Nanobody mutations against a glycolipid transfer protein domain

The target is a glycolipid transfer protein domain-containing protein from Pleocyemata.

Target sequence: MSEESDHIPNFFSQLTPVFPTVTEDGKIETVQFLEAGKAFIQIYDQLGTAFYVVKKDMLGNIEKLYKTYSKSPEKYKFLNDLISEERNDPSIYAVDALLWLKRALEFTVHFMNGICSEFEKSESFDKLDHLATEAYNSTLKIYHMWLVQNVFKVVVKSVPNRTNLVKALYFGSPGPEEALYRDVRSYVQRLEKNLAVIVQMYDEWGLNSDKRV

Starting nanobody, numbered sequentially along the chain like the target: DVQLVESGGGLVNPGGSLRLSCAASGRTSSDDIMGWFRQAPGKEREFVVAILGEIPLSDAVSLEGRFTISRDNAKNTVYLQINSLRPEDTAVYYCASHGLLLYGDPEGPEDQQYWGQGTLVTVSS

Co-folded model of the target and the binder:
Amino acid sequence: MSEESDHIPNFFSQLTPVFPTVTEDGKIETVQFLEAGKAFIQIYDQLGTAFYVVKKDMLGNIEKLYKTYSKSPEKYKFLNDLISEERNDPSIYAVDALLWLKRALEFTVHFMNGICSEFEKSESFDKLDHLATEAYNSTLKIYHMWLVQNVFKVVVKSVPNRTNLVKALYFGSPGPEEALYRDVRSYVQRLEKNLAVIVQMYDEWGLNSDKRV
Amino acid sequence: DVQLVESGGGLVNPGGSLRLSCAASGRTSSDDIMGWFRQAPGKEREFVVAILGEIPLSDAVSLEGRFTISRDNAKNTVYLQINSLRPEDTAVYYCASHGLLLYGDPEGPEDQQYWGQGTLVTVSS
């Protein structure tokens, strides 16, 4: 009996396209990254209505990067080359869009990893808001001013409990948690390779910003 | 630039109700985050409620559901309905707006957060 005959489809197992494989010379294909980003942010439809604003903001940064890409598709085939050229733009439009998109993806990765880790340690609670709060504090909080921090405190409390999230990720039906978390881990690890490239590139080129919103 | 003007403050009796208004003008969007904060004398400013698009956000436990935000996009105005007023609700109430949650803006993130001058609510004892 193959493992495929026991697998129940879930949000992460059906998500397409996947994030690109980093090339041998350390580059990320722009279109595949942006399309995978658009697919991935559909997760926010499952995290509560307050997360609609998060999804909209991330999509906005993806669309800014598409707009930039469209200026020179052949030149901007790789995200690294797009940023290398666009860092000379005084507006830093694309640089800023990718920086904030990366930060938001790091928040989501941190949250998803926390959900999996808590289950793996047999310490899983049904409430998930502490994991969303920790993810926020570890990723976005330092880049937010007091008004946004207060709004986010309420946004992170709106996450569903574990039981309801698992059901939502199985499209409204019960499904095996362990299999879901394996699929989450596999998907997130692929994204983490992309994020590592972006972090390294921003560090090397001095593109990070401490400006807060 | 965005300008925010609060109105509707005043003296009320305990148990009463009050409706505050915040009219926004300038470069605004129906997707802006709008919120109400308050500052009692000698206290730090604290969050009351916000609205993200059309989705109200509040810490209902700490405020016992007495504070309700609503938005009229046609008038570019948010409202704060305060019910069952108590003396500890006495404060200056500030409207605030923010155009971004997760985006850097080339125009600068400091220019994306705006505050009104405040309106005083006094609950008599």

All structures and outcomes here are computed predictions, not experimental measurements.

1. Predicted binding to the target after Ala96→Tyr/Gly104→Ala, both in CDR3: reduced. Tyr96 rests on target Leu147 just as alanine does, so the large ring finds no additional partner. Gly104 only grazes target Lys64, Asp96 and Trp100, while Ala104 sits against target Gly60. Crowding at 96 or lost loop flexibility at 104 could be responsible. The starting nanobody remains the parent sequence.

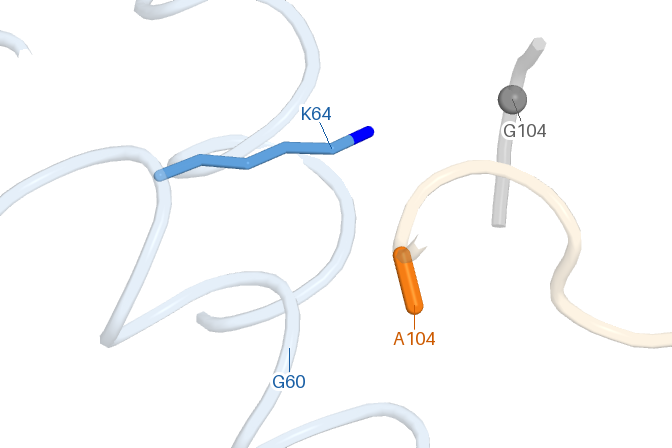
Gly104→Ala near target Gly60 and Lys64, with the old side chain in gray, the new one in orange and target residues in blue. Only one of the repeated predictions is pictured each time, with dashes for its possible hydrogen bonds; only those that persist from model to model count as bonds in the text.

2. Modeling suggests that, upon Leu102→Arg/Gln113→Trp in CDR3, the binder loses a great deal of affinity. Leu102 lies against target Asp57, but arginine keeps no stable contact, despite a charge that could pair with that aspartate. Trp113 meets target Leu147, as glutamine does. Three other contacts disappear: binder Phe47 with target Val154, His98 with target Val148, and Tyr103 with target Asp57. The disturbance thus spreads beyond the mutated sites, and neither mutation is kept.

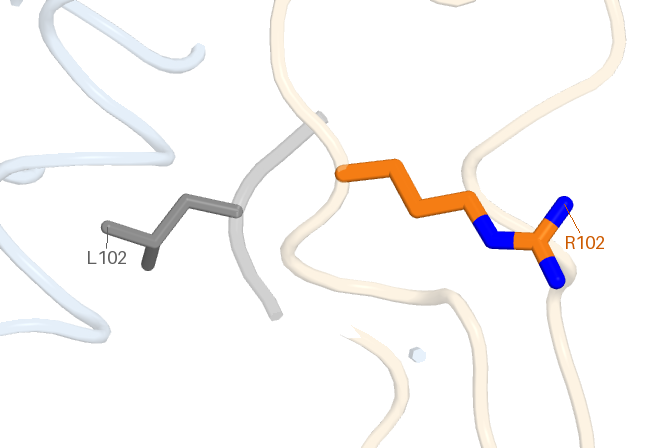
Leu102→Arg, with no target residue near enough to draw.

3. Relative to the parent sequence, Ile33→Arg/Ile55→Val/Leu57→Ile/Leu101→Ile is predicted to strongly disfavor complex formation. In the parent, Ile33 of CDR1 covers target Val151, and in CDR2, Ile55 covers target Thr49 and Tyr52 while Leu57 covers target Val154. Leu101 of CDR3 only brushes the target. The candidate cannot be placed reliably, so its contacts are unknown. A charged arginine facing a nonpolar valine is a plausible cause, though any of the four mutations could contribute. All are dropped.

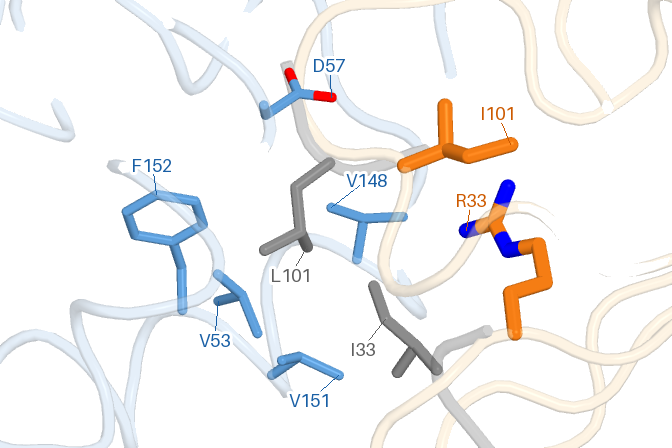
Leu101→Ile and Ile33→Arg, shown with target Val53, Asp57, Val148, Val151 and Phe152.

4. With Ala96→Leu, predicted binding weakens. Leucine touches target Leu147 as alanine does, and binder Leu101 gains a contact with target Val148. However, two framework contacts go: Arg45 with target Trp146, and Trp115 with target Leu147. Together with the tyrosine in candidate 1, this suggests that bulk at 96 keeps the binder from settling closely around these two target residues. Alanine stays.

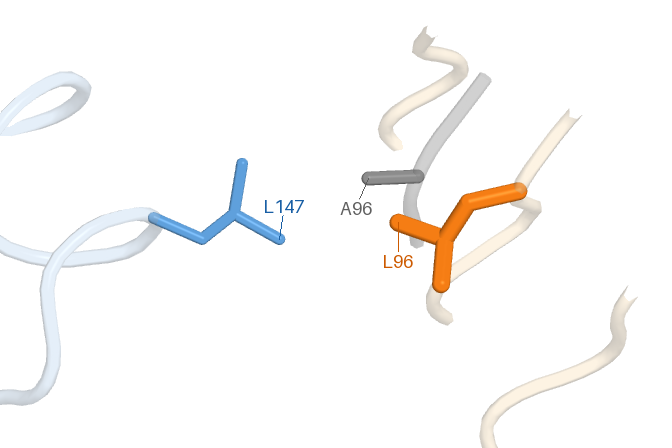
Ala96→Leu beside target Leu147.

5. Judged against the parent sequence, the Leu102→Asn variant's modeled hold on the target is firmer. Asparagine gives up leucine's contact with target Asp57 and only skims target Lys64, but its neighbors rearrange. Binder Leu101 now lies against target Val53, Lys56 and Asp57. Binder Tyr103, previously on target Asp57 and Gly60, rests on target Trp100 and Val213 and hydrogen-bonds through its own backbone to target Lys64. The gain probably comes from this reseating of CDR3. This candidate becomes the parent sequence.

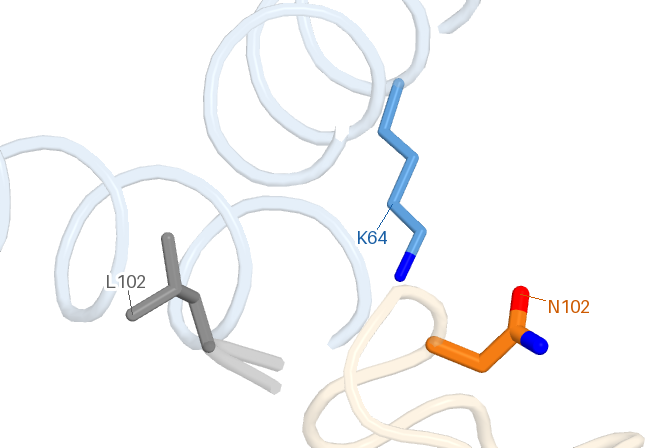
Leu102→Asn near target Lys64.

6. Predicted binding after Asn102→Phe/Tyr103→Val: reduced. Phe102 nestles among target Asp57, Trp100, Ala104, Leu140, His144 and Phe152, and its backbone hydrogen-bonds to that aspartate. Val103, however, touches only target Asn61, giving up tyrosine's bond to target Lys64 and its contacts with target Trp100 and Val213. Binder Leu101 also leaves target Asp57. The well-buried ring apparently does not make up for these losses, although the two mutations cannot be judged separately. The pair is discarded.

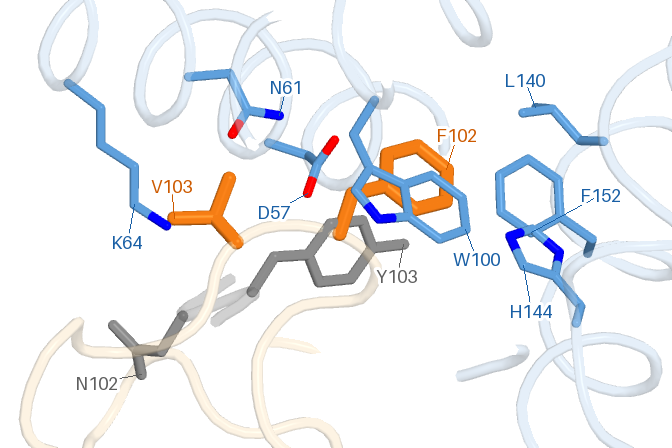
Asn102→Phe and Tyr103→Val among target Asp57, Asn61, Lys64, Trp100, Leu140, His144 and Phe152.

7. Modeling suggests that, upon Ile33→Phe/His98→Tyr, the binder loses affinity. Phe33 keeps isoleucine's contact with target Val151 and extends to target Leu147. In CDR3, His98 spans target Leu147, Val148 and Val213, whereas tyrosine retains only Val148. The compact histidine ring may fit this junction better, or the two larger rings may compete for room near target Leu147. The parent sequence is unchanged.

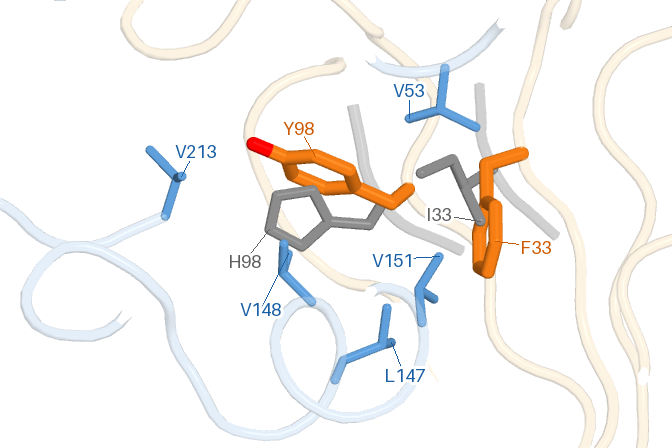
His98→Tyr and Ile33→Phe with target Val53, Leu147, Val148, Val151 and Val213.

8. Relative to the parent sequence, Leu101→Arg/Tyr103→Phe is predicted to disfavor complex formation. The binder shifts on the target. Arg101 leaves leucine's site on target Val53, Lys56 and Asp57 and forms a salt bridge with target Asp96, but comes close to the like charges of target Lys64 and Lys211. Phe103 moves onto target Val53 and Lys56, abandoning tyrosine's partners. Binder Asn102 gains hydrogen bonds to target Asn61 and the backbone of target Asp57, while binder Asp31 no longer rests against target Lys56. Repulsion and displaced packing plausibly outweigh the new polar bonds, and neither mutation is retained.

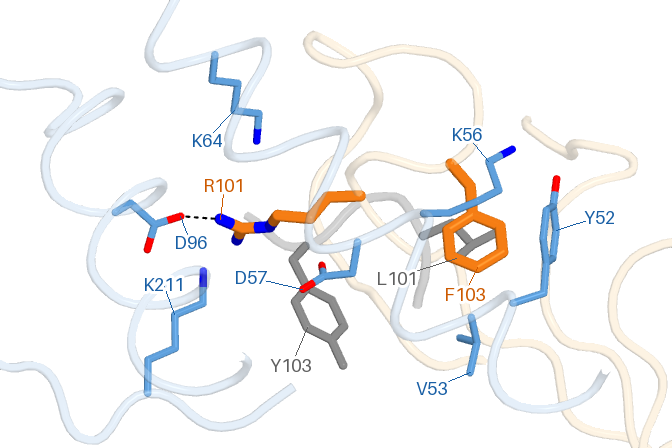
Tyr103→Phe and Leu101→Arg with target Val53, Lys56, Asp57, Lys64, Asp96 and Lys211.

9. With Asp31→Gln/Leu101→Pro, computed binding weakens. Asp31 in CDR1 forms a salt bridge with target Lys56, which neutral glutamine hardly touches. Pro101 trades leucine's site for target Trp100 and Val213, the surface Tyr103 uses in the parent. Binder Tyr103 loses its bond to target Lys64, and binder Pro106 comes off target Tyr93. Both the missing charge pair and a proline-constrained loop are reasonable explanations. The candidate is set aside.

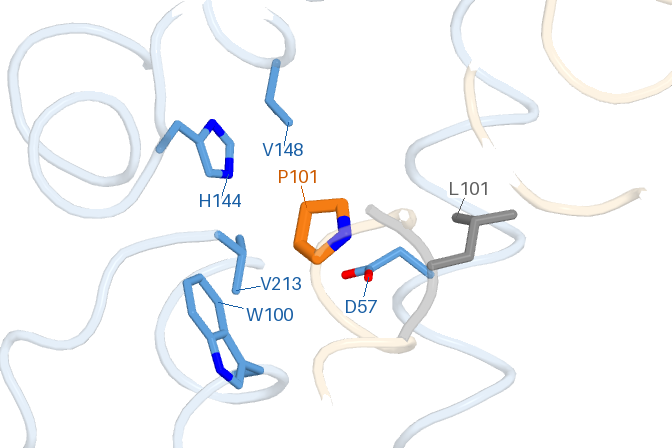
Leu101→Pro with target Asp57, Trp100, His144, Val148 and Val213.

10. Judged against the parent sequence, the Ser58→Asn/Tyr103→Phe variant's predicted hold is looser. Position 58 in CDR2 is at the fringe of target Val154 with either residue. Phe103 merely grazes target Lys64, with neither the backbone hydrogen bond nor the packing on target Trp100 and Val213. Tyrosine's hydroxyl may help position the ring and loop, although Asn58 is not ruled out as a cause. Neither mutation carries forward.

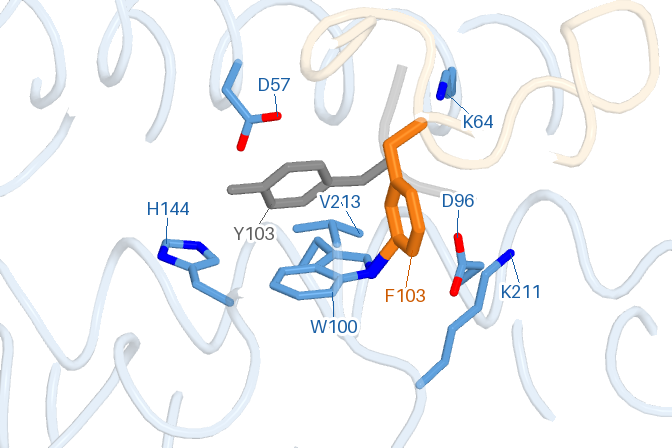
Tyr103→Phe with target Asp57, Lys64, Asp96, Trp100, Lys211 and Val213.

11. Predicted binding after Ala50→Ile in CDR2: reduced. Alanine scarcely reaches target Val151, and isoleucine makes a real nonpolar contact there. Yet binder Tyr103, in another loop, loses its backbone bond to target Lys64. Filling this space may nudge the binder enough to cost more elsewhere than it gains locally. The parent keeps alanine.

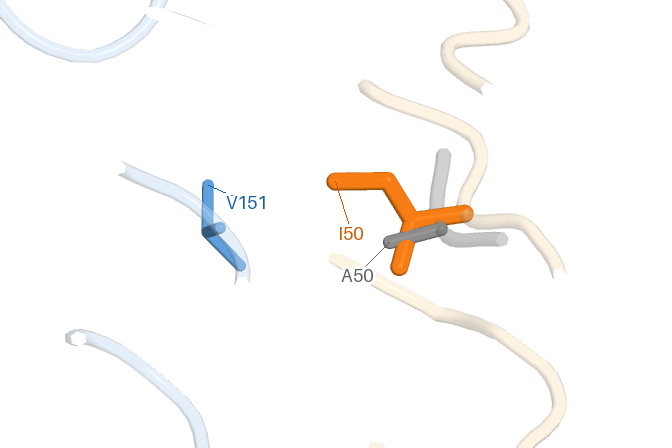
Ala50→Ile beside target Val151.

12. Modeling suggests that, upon Tyr103→Leu, the binder loses affinity. Leucine lies against target Asp57, and the contacts with target Lys64, Trp100 and Val213 are gone. This single mutation isolates the position and agrees with the valine and phenylalanine candidates. Hydrophobicity alone seems insufficient, and tyrosine's combination of a flat ring and a polar tip probably suits this partly charged surface. Tyr103 stays.

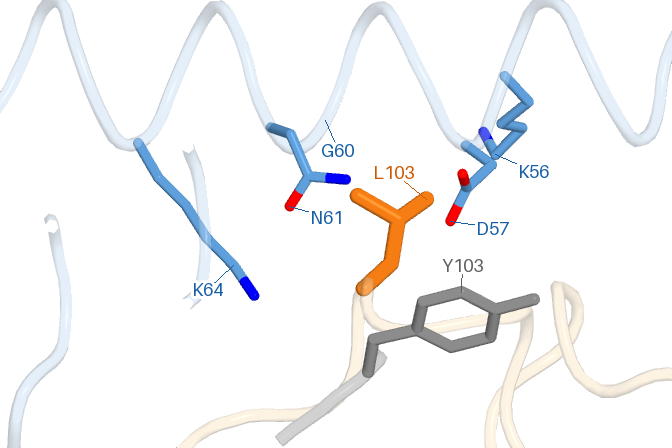
Tyr103→Leu with target Lys56, Asp57, Gly60, Asn61 and Lys64.

13. Relative to the parent sequence, Asp59→Glu in CDR2 is predicted to disfavor complex formation. Aspartate forms a salt bridge with target Lys157, but glutamate, with the same charge and one more methylene, holds no lasting contact. Binder Ile33 gains target Leu147 and binder Leu57 gains target Val151, without offsetting the loss. Side-chain length appears to matter as well as charge, and aspartate is retained.

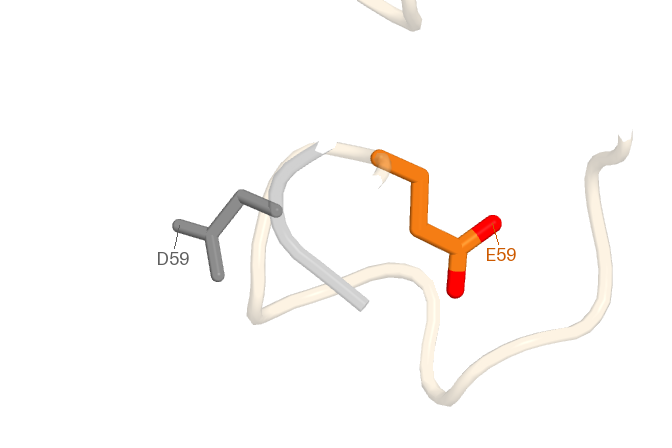
Asp59→Glu, with no target residue within drawing range.

14. With Leu52→Phe/Ile55→Tyr/Asp59→Gln/Leu101→Pro, predicted binding weakens sharply. Phe52 in CDR2 keeps target Tyr52 and Val53 and adds target Lys56. Tyr55 loses isoleucine's contacts with target Thr49 and Tyr52, Gln59 loses the salt bridge to target Lys157, and Pro101 retains only target Asp57. Binder Ile33 and Asn102 pick up target Val53 and Lys64, respectively. As in candidate 9, which also has Pro101, binder Tyr103 loses its bond to target Lys64 and Pro106 leaves target Tyr93. The cost is probably shared across both loops, and all four mutations are dropped.

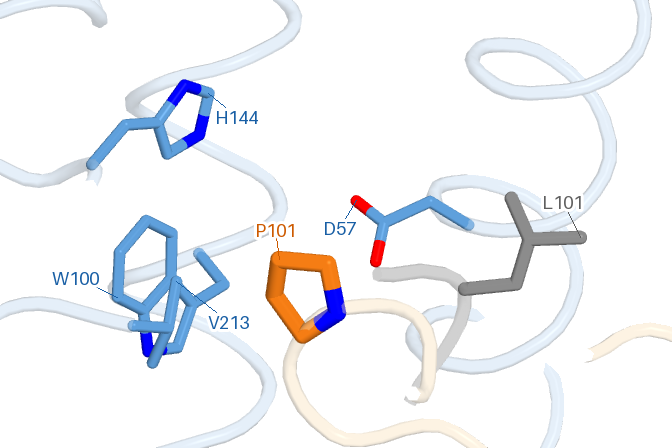
Leu101→Pro with target Asp57, Trp100, His144 and Val213.

15. Judged against the parent sequence, the Ala50→Pro variant's modeled hold is looser. Proline contacts target Val154 in place of alanine's faint touch on target Val151, and binder Asp111 gains target Val213. These contacts do not explain the decline. Proline may strain the backbone, and, like isoleucine, it takes more room than alanine. The parent sequence stands.

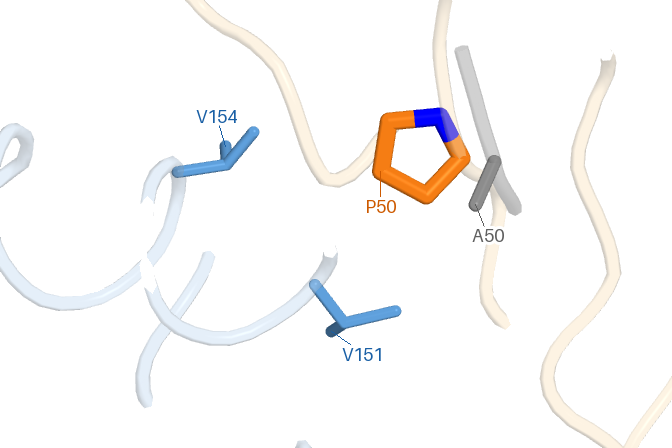
Ala50→Pro beside target Val151 and Val154.

16. Predicted binding after Leu57→Phe/Leu101→Phe: improved. Leu57 touches target Ala50 and Val154, and Phe57 keeps both while adding target Val53, Val151 and Val155. A broad ring is well suited to this patch of small nonpolar helix residues. Phe101 preserves leucine's contacts with target Val53, Lys56 and Asp57. Binder Ile33 moves from target Val151 to Leu147, and binder Pro106 leaves target Tyr93. The wider coverage at 57 is a likely contributor, but neither mutation is tested alone. Both enter the parent sequence.

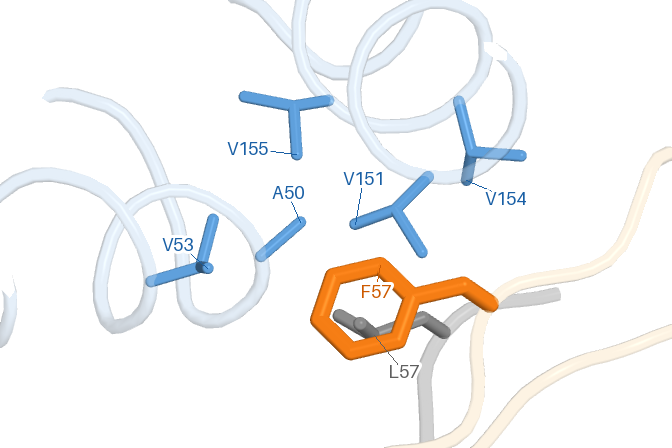
Leu57→Phe among target Ala50, Val53, Val151, Val154 and Val155.

17. Modeling suggests that, upon Asn102→Phe/Asp111→Pro/Gln112→Asp/Gln113→Glu in CDR3, the binder gains affinity. Positions 102 and 111 have no persistent target contact before or after, so Phe102 is not buried as in candidate 6. Position 112 stays peripheral, with aspartate just brushing target Met145. Gln113 touches target Met145 and hydrogen-bonds to the backbone of target Leu147. Glu113 lies against all of target Met145, Trp146 and Leu147, and bonds to the backbone of the latter two. A carboxylate suits the free amide groups expected at the start of a helix, which may explain the gain, though the mutations are not separated. Binder Leu100 also gains target Val148. All four are kept.

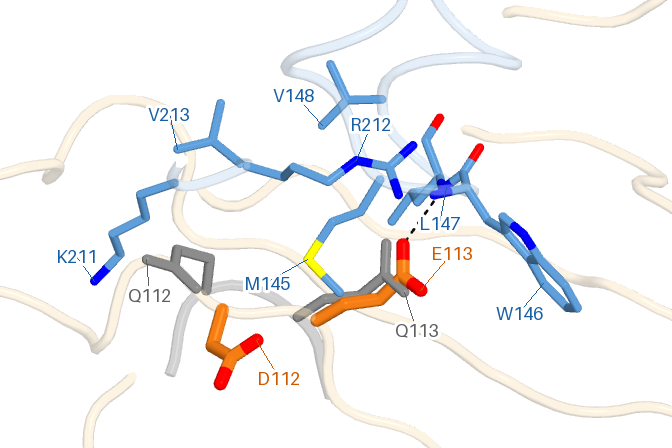
Gln113→Glu and Gln112→Asp with target Met145, Trp146, Leu147, Val148, Lys211, Arg212 and Val213.

The best design is candidate 17, which differs from the start by Leu57→Phe/Leu101→Phe/Leu102→Phe/Asp111→Pro/Gln112→Asp/Gln113→Glu. It is predicted to bind far better than the starting nanobody, and its interface is modeled with confidence.

Final sequence: DVQLVESGGGLVNPGGSLRLSCAASGRTSSDDIMGWFRQAPGKEREFVVAILGEIPFSDAVSLEGRFTISRDNAKNTVYLQINSLRPEDTAVYYCASHGLFFYGDPEGPEPDEYWGQGTLVTVSS

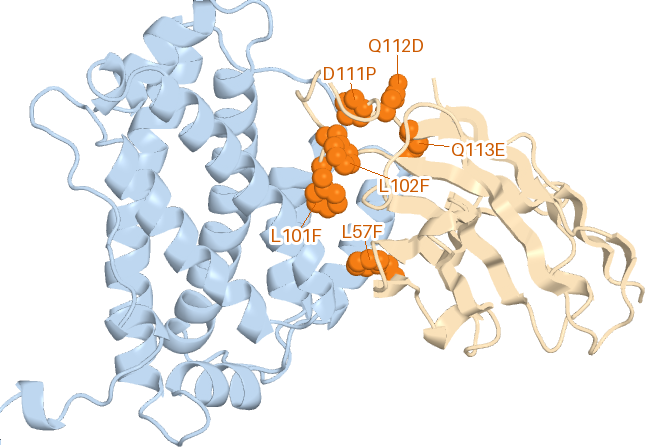
The whole final complex, with the target in pale blue, the binder in pale orange and side chains that differ from the start as orange spheres.

The predictions favor a binder that covers this target's nonpolar helical surface with closely fitted side chains. Target Ala50, Val53, Val151, Val154 and Val155 accommodate an aromatic ring at binder 57, with Leu52 and Ile55 nearby on target Tyr52. Target Trp146 and Leu147 are enclosed by binder Ile33 and framework Phe37, Arg45 and Trp115, while Phe47 meets target Asn150. Binder His98 and Leu100 cover target Val148 and Val213, and Phe101 lies across target Val53, Lys56 and Asp57.

The favored polar anchors are binder Asp31 against target Lys56, Glu113 against the backbone of target Trp146 and Leu147, and Tyr103, with its backbone bonded to target Lys64 and its side chain among target Asp96, Trp100, Lys211 and Val213. Aspartate is also preferred at binder 59, although its salt bridge is not among the final contacts.

The predictions argue against enlarging binder Ala50 or Ala96 and against replacing Tyr103. Arginine at 33, 101 or 102 and proline at 101 also look unfavorable, though they appear only alongside other mutations. Above all, the models favor added contacts that leave the existing anchors in place.